Client: The target is 5-oxoprolinase subunit A from Actinomycetes: MDLNSDLGEGFGQWRLGDDEALLDVVTSANVACGFHAGDPSIMRRVCARAAESGVAVGAQVSYRDLAGFGRRFIDVEPAELTADVLYQLGALEAFARVAGSRVRYVKPHGALYNTIVAHEEQAAAVVQAVVEYDRDLPVLGLPGSAWLRLADEAGLTTVAEAFADREYTPQGTLVSRRLPGAVLHDADEIARRCVAMATGEPVTDVEGGLLRLSPESICVHGDTQGAVQIARRVREALTTAGVALAPFAA

The starting binder is a nanobody, numbered sequentially like the target: EVQLVESGGGVVQPGRSLRLSCAASGFTVKYYEMHWVRQAPGKGLEWIGNIDIAGNAFYNPSLKSLVTISRDDSTNTLYLQMNSLRAEDTAIYYCARDGVFGYIDNILDGLDSWGKGTLVTVSS

Consultant: All structures and outcomes here are computed predictions about the interface, not measurements.

Client: Binder Glu33 in CDR1 hydrogen-bonds to target Ser176. Does the E33G variant outperform the starting design at binding?

Consultant: No, it is predicted to underperform, so the start remains the parent. No reliable pose emerges; losing the polar side chain or loosening the backbone could be responsible.

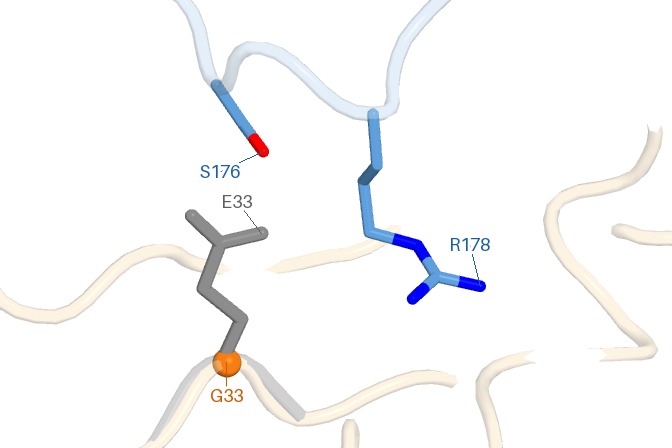
E33G overlaid on the parent's pose near target Ser176 and Arg178, with old side chains gray, new ones orange and target residues blue. Dashes in these pictures mark polar contacts in a single prediction; the discussion ignores those that don't recur across predictions.

Client: Binder Phe101 in CDR3 lies against target Arg71, Ala111 and Asn114, sharing a backbone hydrogen bond with Arg71. How does F101E, with E33H at the Ser176 contact, affect the thermodynamic favourability of binding?

Consultant: It goes down in the prediction. The binder cannot be placed confidently, and neither mutation can be blamed alone.

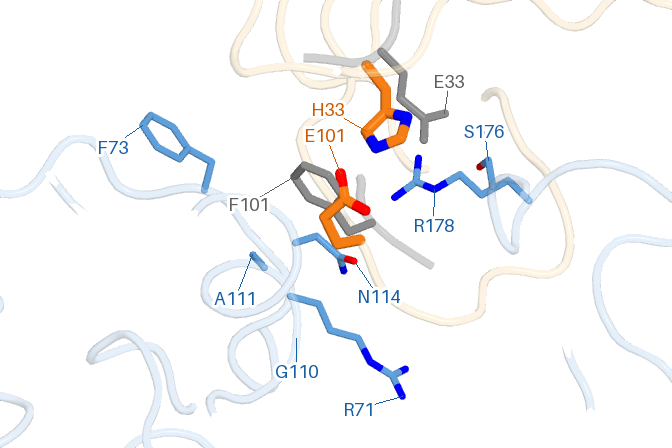
F101E and E33H amid target Arg71, Ala111, Asn114 and Ser176.

Client: In CDR3, Gly99 grazes target Arg72, Val100 grazes Arg71 and Arg178, and Leu108 just reaches Arg178. What happens to binding with G99N, V100I and L108F?

Consultant: Predicted binding increases, making this the parent. Binder Asn99 packs against target Arg72 and Phe73 and hydrogen-bonds to the Phe73 backbone, Ile100 meets Arg72, and Phe108 stays peripheral. Binder Ile53 also gains target Thr115 and Ala118. Fuller contact with the Phe73 loop plausibly helps, though the mutations' contributions are not separated.

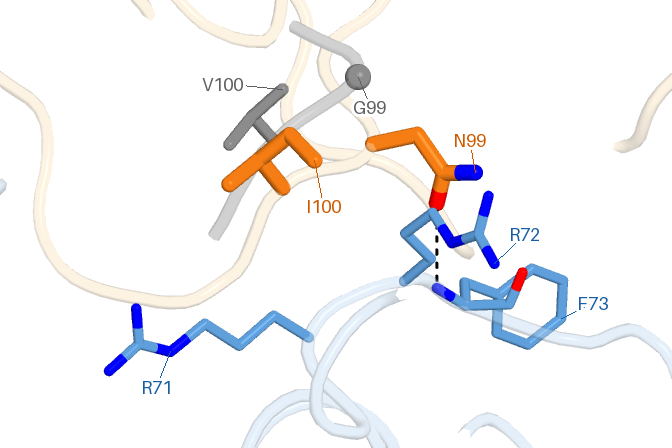
G99N and V100I beside target Arg71, Arg72 and Phe73.

Client: Binder Tyr32 rests on target Phe73, and binder Gly102 hydrogen-bonds through its backbone to target Arg177. Does Y32I with G102W outperform the parent?

Consultant: No, it is expected to underperform. Ile32 still meets target Phe73, while Trp102 leans on Arg71 without the Arg177 bond. Losing either that bond or the aromatic pairing with Phe73 might matter.

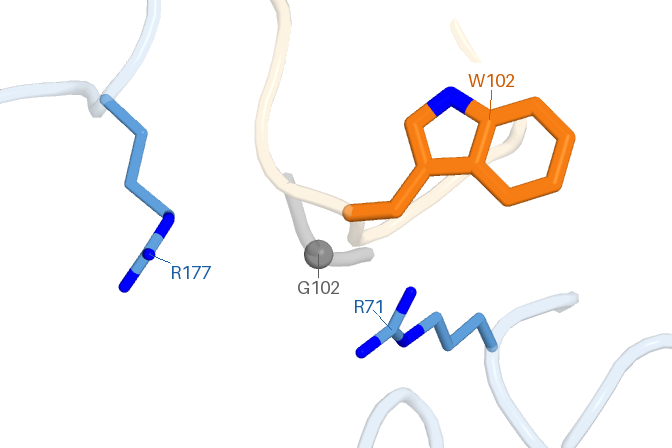
G102W near target Arg71 and Arg177.

Client: In CDR2, Asn50 hydrogen-bonds to target Ser176 and Phe58 covers target Thr169, Val175, Ser176 and Leu179. CDR3's Asp98 forms a salt bridge with target Arg178. How do N50Q, F58Y and D98L affect the favourability of binding?

Consultant: It falls sharply in the prediction, with no dependable pose. Leucine cannot form the salt bridge, a plausible cost, but the longer amide or added hydroxyl could also fit poorly.

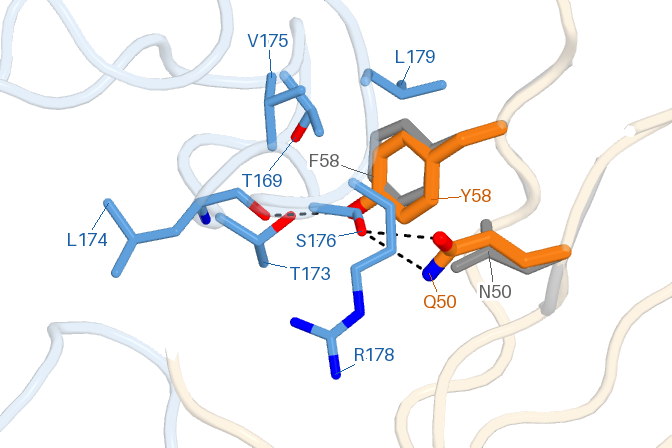
F58Y and N50Q by target Thr169, Val175, Ser176 and Leu179.

Client: Binder Ile107 packs against target Arg178 and bonds to it through its own backbone. What happens with I107E, plus F101W and G102Y at the contacts with target Arg71 and Arg177?

Consultant: Computed binding decreases, and the pose is uncertain. Two bulkier residues may crowd the site, or glutamate may replace isoleucine's nonpolar packing poorly.

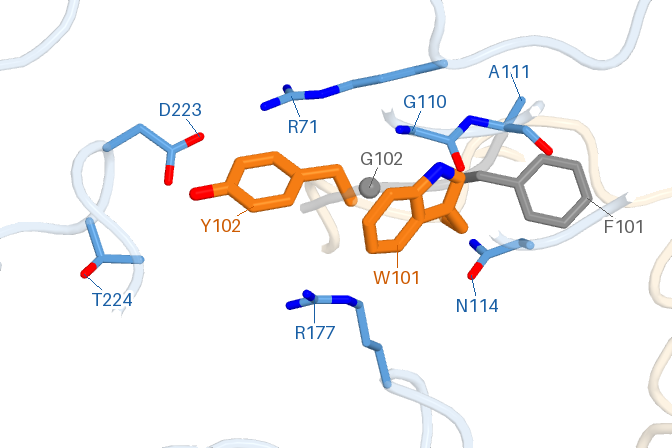
F101W and G102Y among target Arg71, Ala111, Asn114 and Arg177.

Client: Ile53 in CDR2 sits against the target's helical residues Thr115 and Ala118. Does I53K outperform the parent?

Consultant: No, it is predicted to underperform by a wide margin. There is no trustworthy pose, but a long, charged side chain probably suits this small packing surface badly.

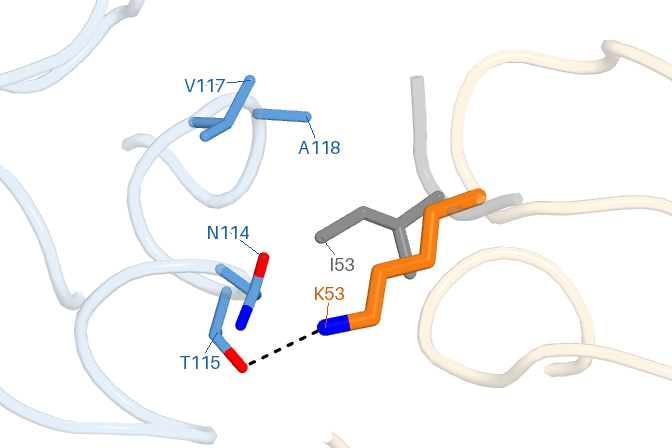
I53K facing target Asn114, Thr115, Val117 and Ala118.

Client: How does G102W alone, replacing the glycine bonded to target Arg177, affect the favourability of binding?

Consultant: It is essentially unaffected in the prediction, so the parent stays. Trp102 lies against target Arg71 and Arg177, perhaps offsetting the lost bond. This implicates Y32I in the earlier pair's decline, at least in that combination.

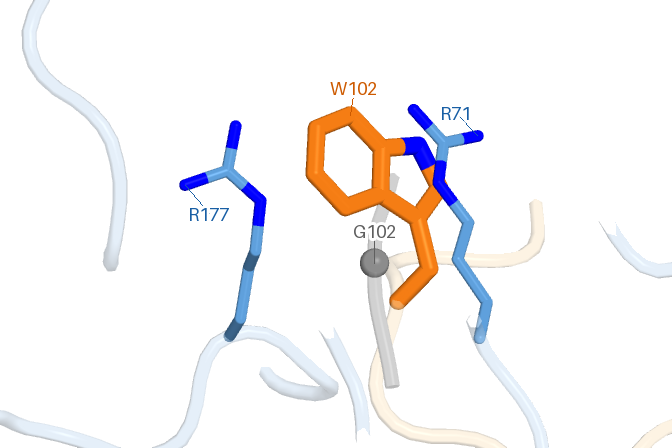
G102W alongside target Arg71 and Arg177.

Client: Binder Tyr31 contacts target Phe73 and His119, Tyr32 also meets Phe73, and Phe101 spans target Arg71, Ala111 and Asn114. What happens with Y31T, Y32V and F101T?

Consultant: Predicted binding decreases steeply, leaving no convincing pose. Removing three aromatic rings at once probably strips away too much packing surface.

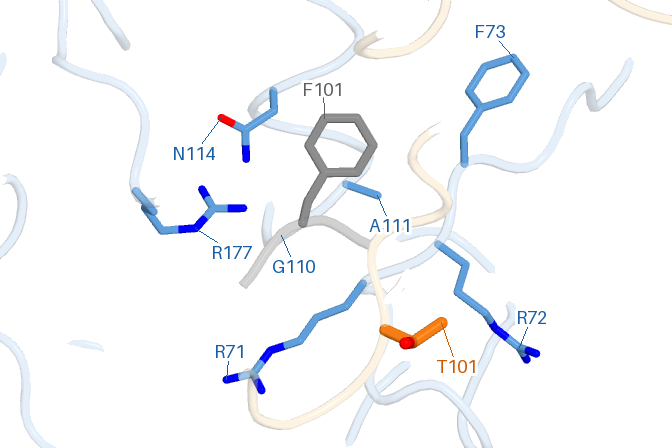
F101T overlaid on the parent's pose near target Arg71, Ala111 and Asn114.

Client: Ala54 in CDR2 only brushes target Val117 and Ala118. Does A54V outperform the parent?

Consultant: Yes, it is predicted to, and it becomes the parent. Val54 packs against target Thr173, and binder Asn56 regains a hydrogen bond to that threonine. The extra methyl groups likely fill space that alanine leaves open.

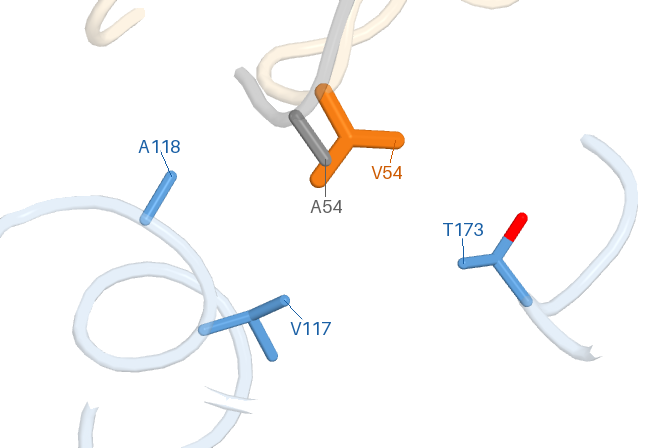
A54V with target Val117, Ala118 and Thr173.

Client: With binder Tyr32 on target Phe73 and binder Asn56 bonded to target Thr173, how do Y32R and N56G affect the favourability of binding?

Consultant: It is computed to go down. Arg32 still reaches target Phe73, but binder Tyr31 loses that contact and Gly56 makes no lasting one. Poorer packing around Phe73 or a more flexible CDR2 could explain it.

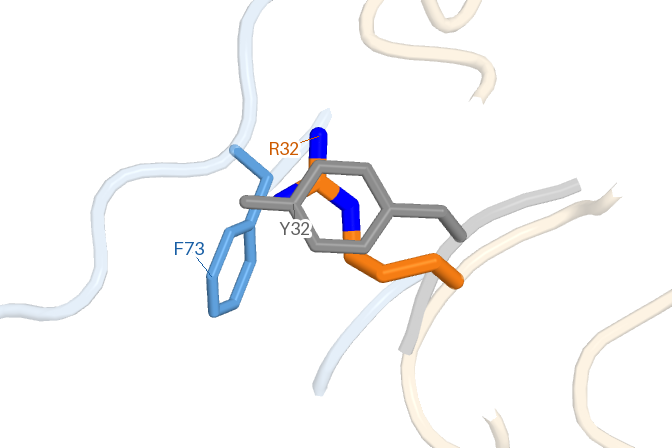
Y32R next to target Phe73.

Client: Binder Phe101 packs against target Ala111 and Asn114 and bonds to the Arg71 backbone, while binder Tyr103 skims target Arg71 and Arg177. What happens with F101D and Y103P?

Consultant: Modelled binding stays about level, and the parent is kept. Asp101 retains those contacts and adds hydrogen bonds to target Asn114 and the Ala111 backbone; Pro103 remains marginal. These polar bonds may compensate for the missing ring.

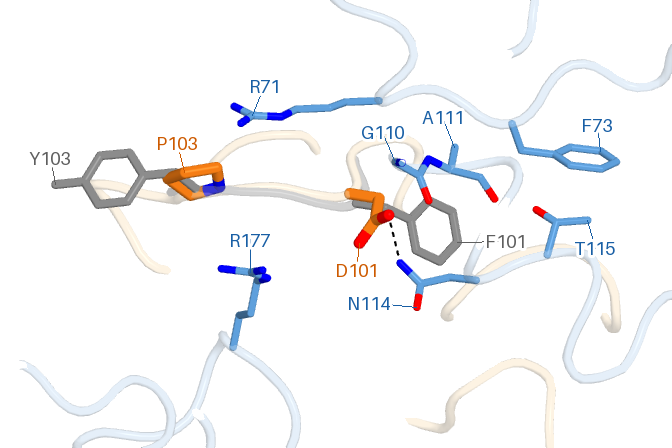
F101D and Y103P around target Arg71, Ala111, Asn114 and Arg177.

Client: Tyr59 in CDR2 scarcely reaches target Leu179, and Leu111 in CDR3 grazes target Arg178. Does Y59V with L111N outperform the parent?

Consultant: No, its predicted binding is far worse. Neither new residue holds a target contact, and the binder shifts, losing Tyr32's packing against target Phe73 and hydrogen bonds to target Ser176 and Thr173, despite new contacts elsewhere. The original residues may support the shape of the binding loops.

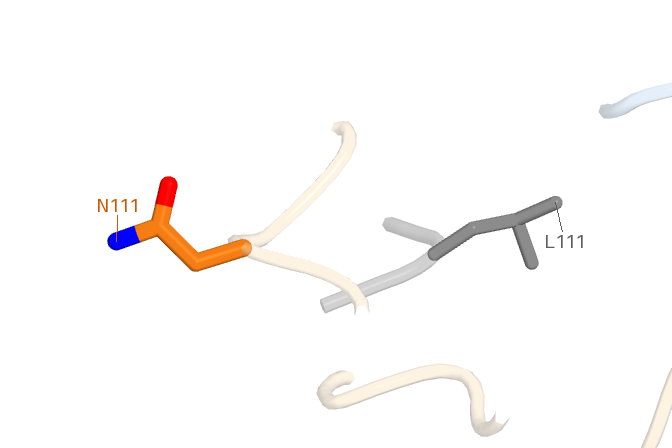
L111N, with the parent overlaid on the variant's pose and no target residue close enough to draw.

Client: Binder Asn56 bonds to target Thr173, and CDR3's Ile104 rests on target Arg178. How do N56T and I104S affect the favourability of binding?

Consultant: It goes up in the prediction, giving a new parent. Thr56 only brushes target Thr169 and Thr173, and Ser104 has no stable contact, so neither explains the gain directly. CDR3 may settle better: Asn99 gains a backbone-to-backbone bond with target Phe73, Phe101 reaches target Thr115, and Tyr103 packs against target Arg71.

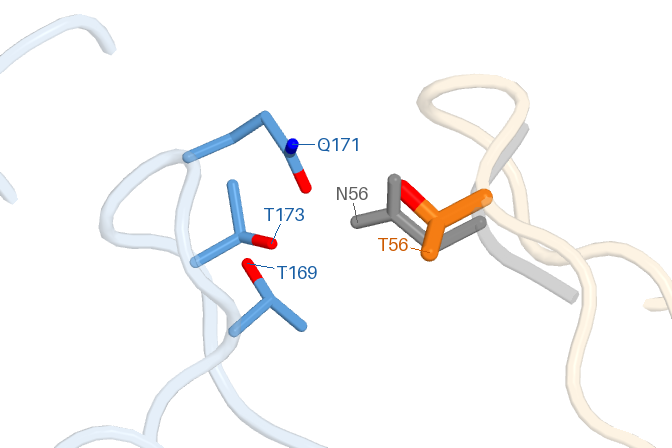
N56T near target Thr169, Gln171 and Thr173.

Client: Binder Asn99 has that bond to target Phe73, while binder Phe108 hardly meets target Arg178. What happens with N99E and F108L?

Consultant: Predicted binding decreases greatly. Glu99 keeps the backbone bond and Leu108 still grazes target Arg178, so the contacts leave this loss unexplained.

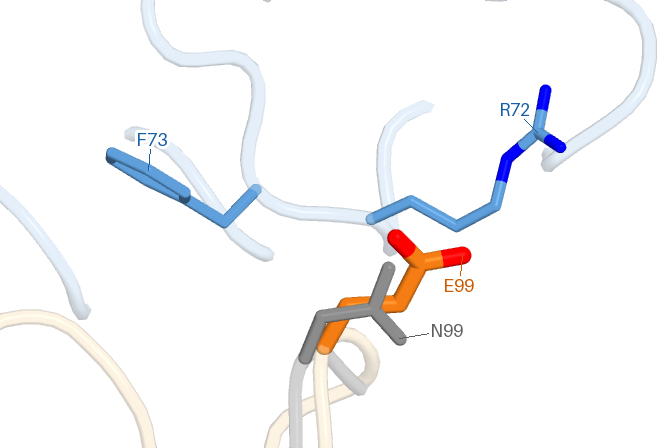
N99E beside target Arg72 and Phe73.

Client: Binder Thr56 lightly touches target Thr169 and Thr173. Does the reversal T56N outperform the parent?

Consultant: No, they are predicted to perform alike, so Thr56 stays. Asn56 restores the hydrogen bond to target Thr173 without evident benefit, suggesting that I104S drives the earlier pair's gain.

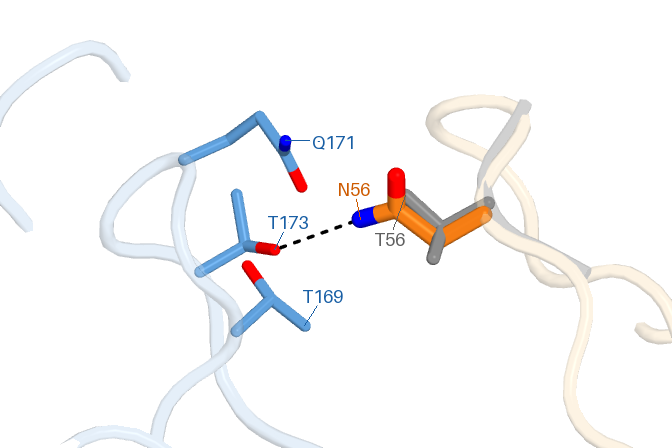
T56N by target Thr169, Gln171 and Thr173.

Client: Which design ranks best overall?

Consultant: The one carrying A54V, N56T, G99N, V100I, I104S and L108F. Its predicted binding is far better than the start's, with moderate confidence in the modelled interface: EVQLVESGGGVVQPGRSLRLSCAASGFTVKYYEMHWVRQAPGKGLEWIGNIDIVGTAFYNPSLKSLVTISRDDSTNTLYLQMNSLRAEDTAIYYCARDNIFGYSDNIFDGLDSWGKGTLVTVSS

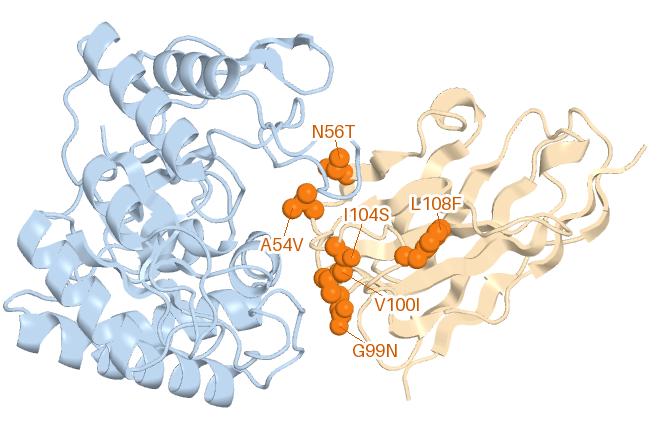
The final complex, with the target pale blue, the binder pale orange and side chains differing from the start as orange spheres.

Client: What does this target want from a binder?

Consultant: The predictions favor covering three patches. At the target's Arg71 to Phe73 loop, they favor aromatic Tyr32 and the neutral amide Asn99, the latter alongside Ile100 and Phe108. Along the target's helix from Ala111 to Ala118, they favor hydrophobic Ile53, with Val54 beside it, and Phe101, although aspartate there is tolerated together with Pro103. At the target's Val175 to Leu179 loop, the best design uses aromatic packing from Trp47 and Phe58, and holds target Arg178 with acidic Asp98 and the backbones of Ile107 and Asp109.

In the binder, they also favor small, polar Ser104 and keeping Glu33, Tyr59 and Leu111, even where direct contact is scant. They disfavor lysine at 53, glycine at 33, and combinations that strip the CDR1 aromatics, remove the Asp98 salt bridge or pair Glu99 with Leu108.